The target is a twin-arginine translocation signal domain-containing protein from Bacteroidales, or possibly one domain of it. Its binding site is a broad patch of helices, loops and strand edges, addressed here by a 76-residue minibinder.

Target sequence: MNRRNFLKSAGIAGGVFGDVEFFMQRYFDHTIDVITNPEPLDILGWPLYLPGSVARDYYKLWTKERLNRIIEAAEARGIAIEINNTARTPHEEFITMAKRAGLKFTFGSDTRNHTMGRLDYCLQVAKKCGLTRSDFFVPKRAL

Starting binder: MSLADRYWEAFERGDLEEAQRLAEELYKEYFPELERLKEKYKDSPPPAKGEVSFPDVPRRVLILFVDGFVLYFDID

In silico complex, binder last:
């Protein structure tokens, strides 16, 4: 489902399906579908990112139950979690929960502009959550 | 000692300023080769596959592993 069709089906534009929780449930279900798709996947990028129309409710919408569901699904598939510097997601609580569950991490930097290689959020939150080198994803093949 | 090894040493000791500087050097070292690497993996399996969690415009990423450092490039 592309972004335009997803946003329409989730009711972001208002109308019959306009409440924030209904959007969140559809968005969450899509996230789970990405994780559980049988196609090979190593890293979930931009995790927990919410579009601007609902982003102010970020912490209310990312309930512990939803966070646990993502972690359980990713753990079952051996999927690593990107800590995204541009989006500043995921947040500290999720990273702490994911580390405790044994998930691995990567850092993502926006490489399309002057912020290439900037990892200030990533480094700060990783230090705060006590991540060490052993918490980081190692692919099967090197470059 | 590789640039990536120096990055991880800085990261492990909590020297975030040095880790940030070395990360920028790693990105700068590999960015000029990005087009060649995109061509290299056009028809063969990449070292790792990433997917974004939201359905924006279709996005592809190239993920490279350099001596323990993961470079994450948006390519769409």
């Amino acid at each position: 489902m592309n972004r335009r069709n997803f946003l329409k089906s989730a009711g972001i534009a208002g109308g019959v399906f306009g409440d924030v929780e209904f959007f969140m449930q559809r968005y969450f279900d899509h996230t789970i579908d990405v994780i559980t798709n049988p196609e090979p996947l190593d890293i979930l990028g931009w995790p927990l990112y919410l579009p601007g129309s609902v982003a102010r409710d970020y912490y209310k919408l990312w309930t512990k139950e939803r966070l646990n569901r993502i972690i359980e699904a990713a753990e079952a598939r051996g999927i690593a979690i990107e800590i995204n510097n541009t989006a500043r997601t995921p947040h500290e609580e999720f990273i702490t929960m994911a580390k405790r569950a044994g998930l691995k991490f990567t850092f993502g930097s926006d490489t399309r502009n002057h912020t290439m290689g900037r990892l200030d959020y990533c480094l700060q939150v990783a230090k705060k959550c006590g991540l060490t080198r052993s918490d980081f994803f190692v692919p099967k093949r090197a470059l | 000692m590789s640039l990536a090894d120096r990055y991880w040493e800085a990261f492990e000791r909590g020297d975030l300023e040095e880790a940030q500087r070395l990360a920028e050097e790693l990105y700068k070292e590999y960015f000029p080769e990005l087009e060649r690497l995109k061509e290299k993996y056009k028809d063969s399996p990449p070292p790792a596959k990433g997917e974004v969690s939201f359905p924006d415009v279709p996005r592809r990423v190239l993920i490279l592993f350099v001596d323990g450092f993961v470079l994450y490039f948006d390519i769409d």

All structures and outcomes here are model predictions, so experiments might show different effects on binding. Each variant was built on and compared with the reference, the best design up to that point. Substitutions always refer to the binder.

The first variant was E12R/P45A. In the binder's first helix, E12 lay against target T132 and R133 and hydrogen-bonded to the latter's backbone, while the backbone of loop residue P45 bonded to target R141. By the score, the variant was level with the reference, which stayed. Neither new residue held a steady contact, suggesting that these interactions were dispensable.

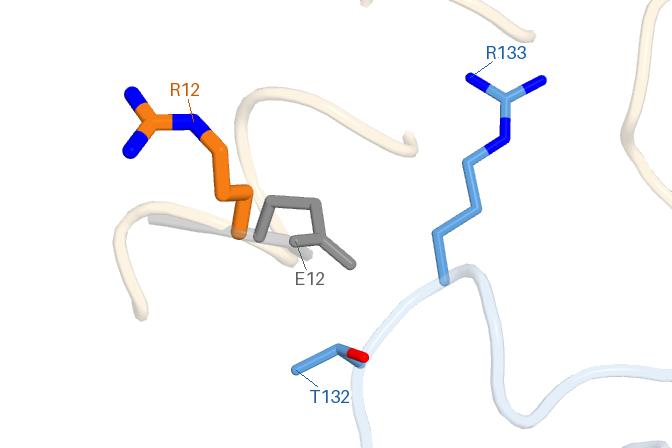
E12R beside target T132 and R133, with the old side chain gray, the new one orange and target residues blue. Here and below, any dashes link polar atoms that lie close in one sampled model; the text goes by what most predictions agree on, which may be fewer bonds.

Y72K replaced a third-strand tyrosine that rested on target E82 and G108. It was superior by the score and became the reference. The pose shifted and the lysine formed a salt bridge with target E82, whose negative charge probably suits an amine better than an aromatic ring.

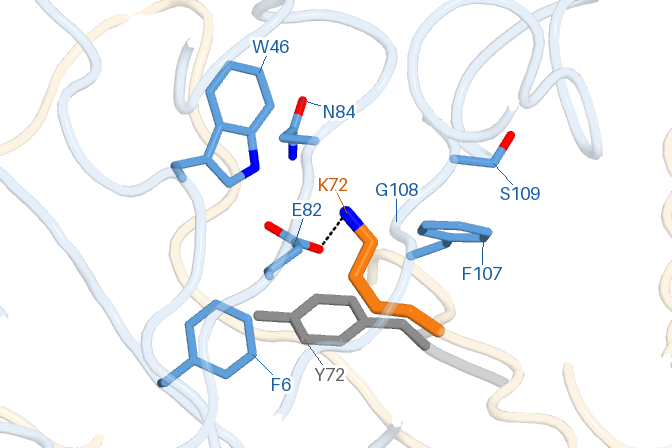
Y72K with target E82, N84 and G108.

E12I/S53M/D67L altered the same helical glutamate and two loop residues: S53, then without a steady partner, and D67, which grazed target R133. The result was far inferior by the score. The complex could not be modelled with confidence, leaving no contacts to explain why.

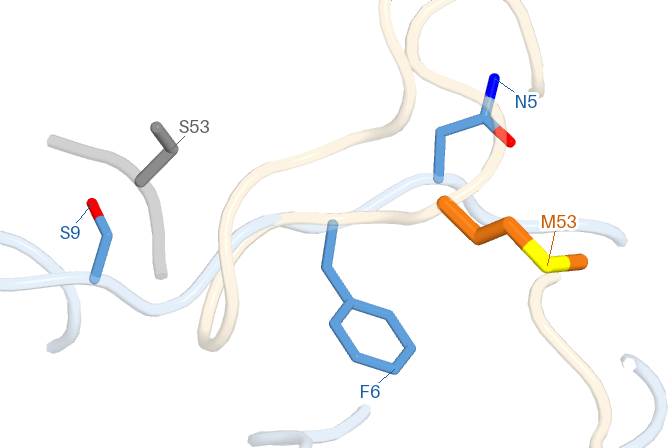
S53M near target N5, F6 and S9, with the variant laid onto the earlier pose.

In Q20S/R59P, the second-helix glutamine had been hydrogen-bonding to the backbone of target G117, L119 and D120, while loop residue R59 had no lasting contact. This variant was inferior by the score and adopted a different pose. S20 only brushed target M116 and L123. Serine is probably too short to replace those bonds, although the proline may also have changed its loop's shape.

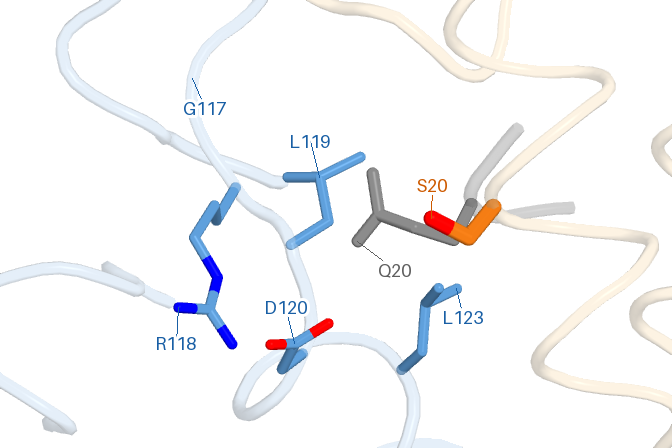
Q20S with target G117, R118, L119 and D120.

Q20L/V52A/S53R changed that glutamine along with V52 and S53, which had no steady contacts at the end of the first strand. The score rated it far inferior. In a shifted pose, L20 met target L123, A52 paired with the backbone of target I43 and G45, and R53 lay on target W46. Leucine's side chain cannot hydrogen-bond, a plausible cost, though the other substitutions may have contributed.

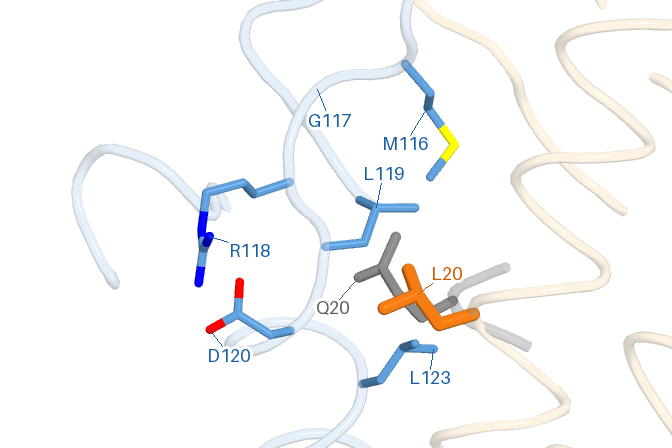
Q20L beside target M116 through D120 and L123.

V57A/D74S shortened a loop valine that sat on target W46 and Y49, and a third-strand aspartate that hydrogen-bonded to target T111 and touched R112. The pair proved inferior by the score. The pose moved and neither replacement kept a steady contact, so either loss could have been responsible.

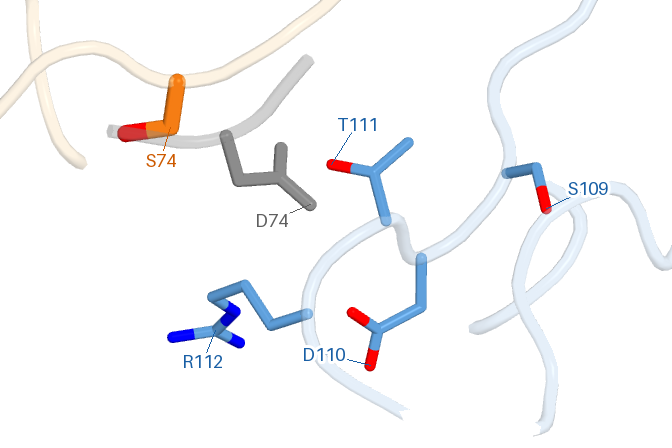
D74S with target S109, D110, T111 and R112.

G14A/F31L involved a loop glycine that skimmed target K127 and a second-helix phenylalanine on target M116. The score was essentially unchanged, and so was the reference. A14 leaned on target K127 and L31 still covered M116, which apparently did not require an aromatic partner.

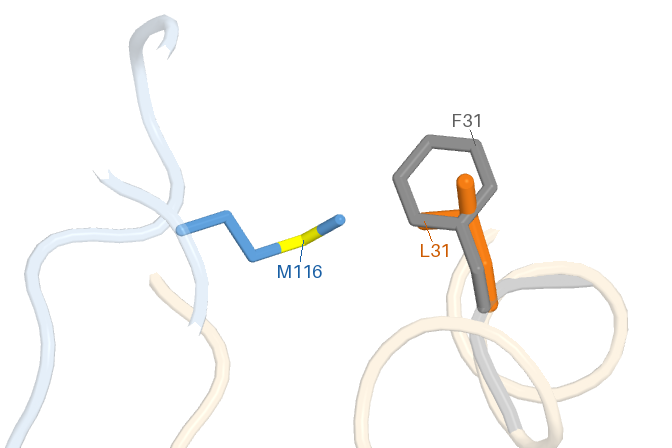
F31L against target M116.

E33D/V57L paired a change at a second-helix glutamate lacking steady contacts with another at the valine on target W46 and Y49. It came out inferior by the score. The pose shifted, and L57 lay against target R4 instead. Both smaller and larger replacements had now lost the aromatic contacts, hinting that valine fitted well, though neither was tested alone.

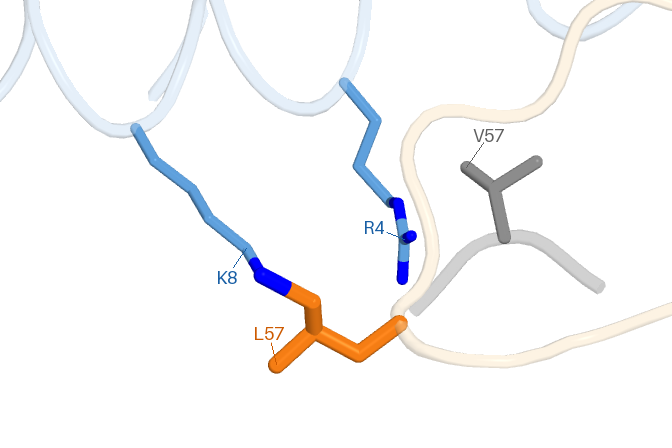
V57L near target R4 and K8, with the old binder laid onto the new pose.

L16E put a charge in the second helix, where leucine touched target L123, Q124 and K127. By the score it was a tie, and the leucine stayed. With some movement of the pose, glutamate kept touching target L123 and formed a salt bridge with K127, perhaps offsetting the loss of hydrophobic surface.

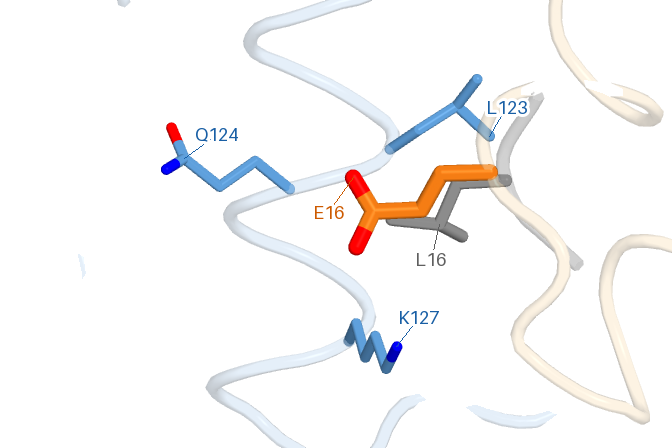
L16E with target L123, Q124 and K127.

A48I/G50V enlarged two residues around the start of the first strand. A48 had no steady contact, and G50 just reached target H30. This variant was superior by the score and took over as the reference. As the pose adjusted, I48 settled against target D42, F137, P139 and L143, V50 met target I43, and binder K49 paired with the backbone of target D42. The branched side chains probably buried exposed hydrophobic surface and favored an extended strand, though their shares cannot be separated.

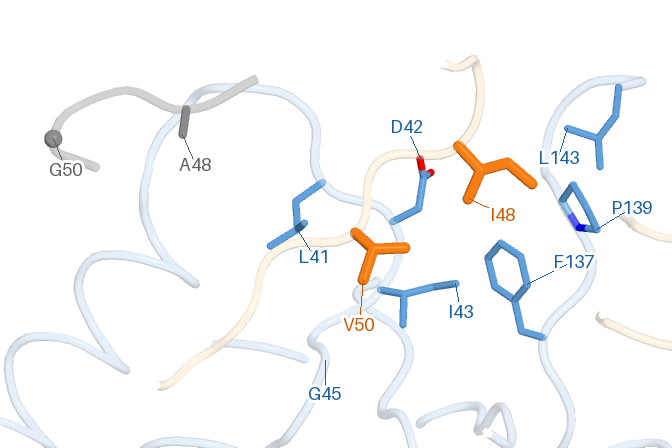
A48I/G50V with target D42, I43, F137, P139 and L143, with the old binder laid onto the new pose.

V70I/D74S changed two third-strand residues: V70, in slight contact with target T106 and F137, and the aspartate bonded to target T111. The score judged it inferior. I70 sat more fully on both neighbors, but S74 touched only target R112. Losing the threonine bonds without a compensating interaction may explain both D74S results.

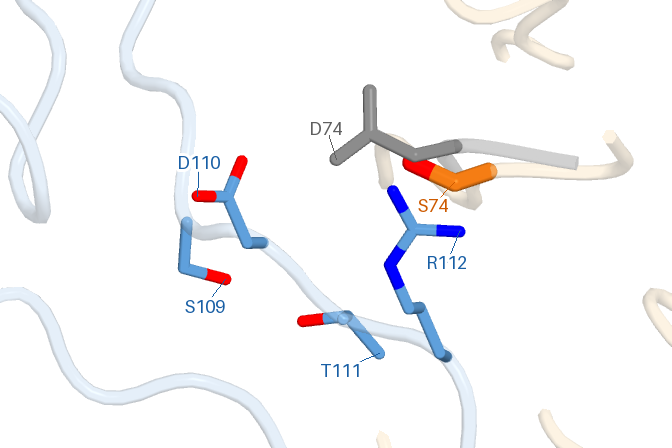
D74S beside target T111 and R112.

Q20M/V50I/P58N replaced the backbone-binding glutamine, the valine on target I43 and a loop proline on target W46 and R112. It was far inferior by the score. I50 kept its contact and N58 had no steady one, while M20 lay along target R118, L119, D120 and L123 without the hydrogen bonds. Every variant lacking Q20 had lost ground, implicating those bonds, though each carried other substitutions.

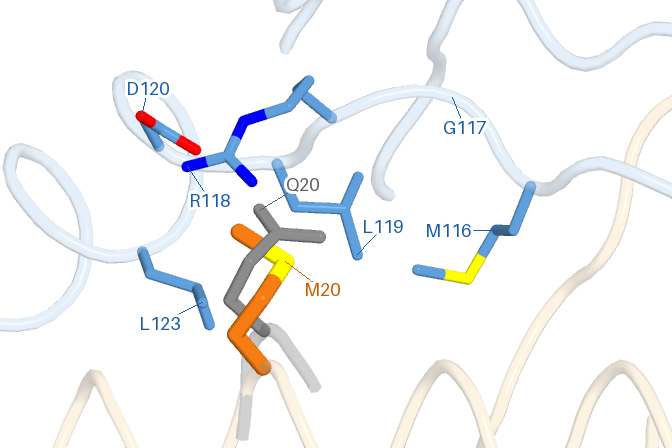
Q20M beside target M116 through D120 and L123.

W8D/D76Q exchanged a first-helix tryptophan lying on target R133 and F136, and the C-terminal aspartate, which grazed target R112. By the score, this was a far inferior design. Q76 remained peripheral, and D8 made a salt bridge with target R133 but lost F136. The charge pair probably could not replace the ring's broad packing.

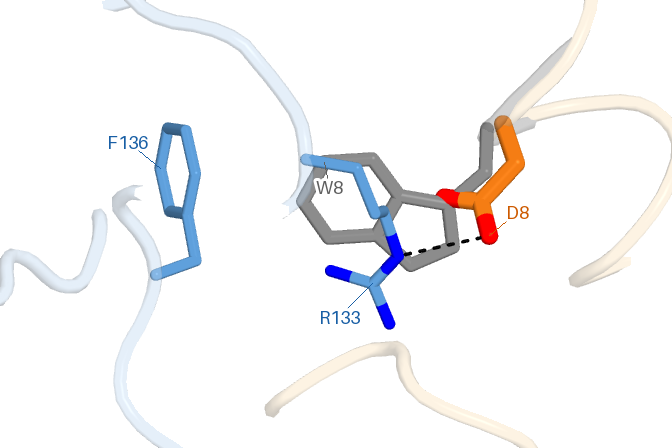
W8D with target R133 and F136.

Y7F/E51L/D74Y altered a first-helix tyrosine on target L123, a first-strand glutamate touching target V34 and L41, and the aspartate at target T111. The score was comparable, so the reference stood. F7 added target F107, and L51 preserved both the packing and the backbone pairing with target I43 and G45. Y74 gave up the threonine bonds but hydrogen-bonded to target W46, possibly a fair exchange.

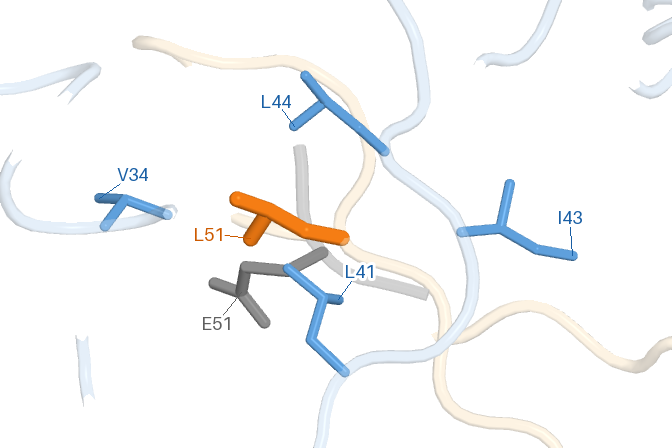
E51L with target V34, L41, I43 and L44.

F11M replaced a first-helix ring nestled among target F107, L123, A126, L131, T132 and F136. It was inferior by the score. Methionine retained only target F107 and L123, the pose shifted, and binder E12 lost its contacts. A slender, flexible chain seemingly filled this hydrophobic pocket less well.

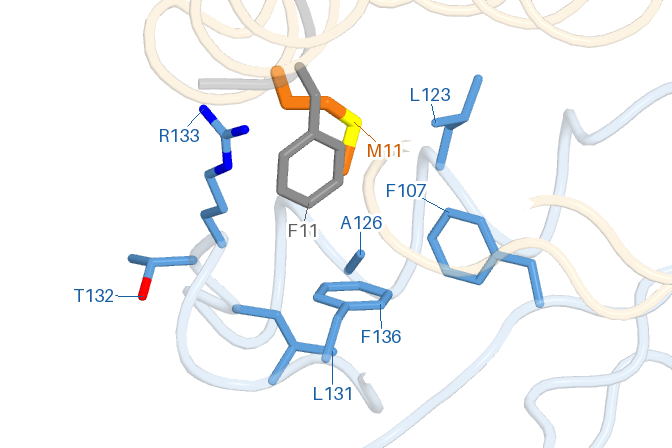
F11M among target F107, L123, A126, L131, T132 and F136.

V52S/F73E/D74Y changed a valine then resting on target G45 and W46, a third-strand phenylalanine skimming target T111 and M116, and the aspartate bonded to target T111. The score ranked it superior, making it the new reference. S52 made only light contacts, E73 hydrogen-bonded to target T111, and Y74 again bonded to target W46. The glutamate may have supplied the threonine partner missing from earlier variants at position 74, but no substitution was isolated.

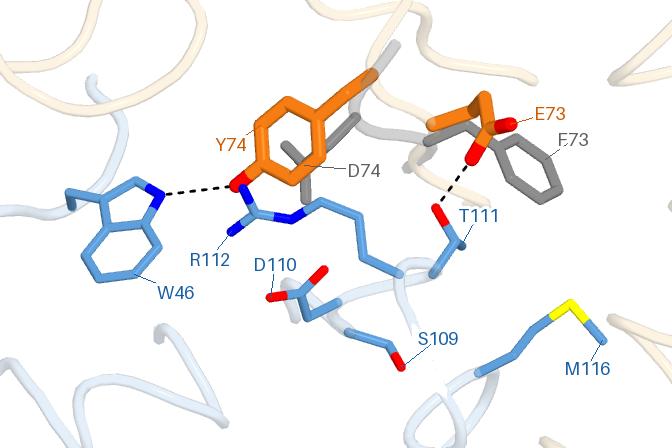
F73E/D74Y with target W46, D110, T111 and R112.

That design was the best overall, carrying A48I/G50V/V52S/Y72K/F73E/D74Y. It was far superior to the start by the score, with a confidently predicted interface.

Final binder: MSLADRYWEAFERGDLEEAQRLAEELYKEYFPELERLKEKYKDSPPPIKVESSFPDVPRRVLILFVDGFVLKEYID

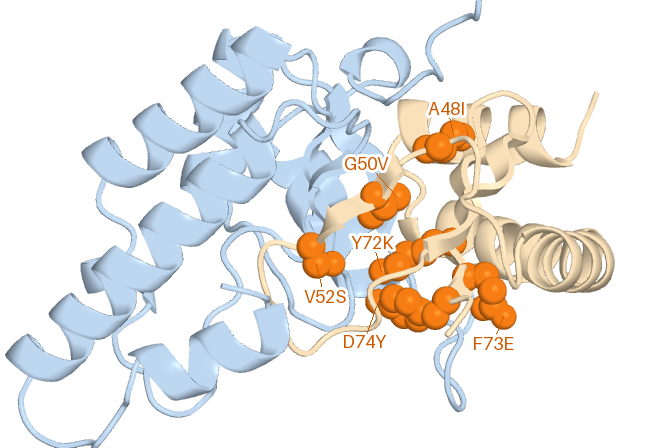
The final complex, with the target pale blue, the binder pale orange and side chains that differ from the start as orange spheres.

For this target, the predictions favor aromatic anchors on the binder's first helix, with F11 in the pocket around target F107 and L123, and W8 over target R133 and F136. On the second helix, they favor Q20 bonding to the backbone of target G117, L119 and D120. The first strand is best paired with target D42, I43 and G45, with branched hydrophobic residues at binder positions 48 and 50, and valine at 57 facing target W46. The third strand favors polar partners: K72 for target E82, E73 for target T111 and Y74 for target W46.

The predictions argue against swapping the aromatic anchors for smaller residues. They also weigh against replacing Q20 or V57, or placing a long side chain at binder position 53 or serine at 74, although that evidence came only from combined substitutions.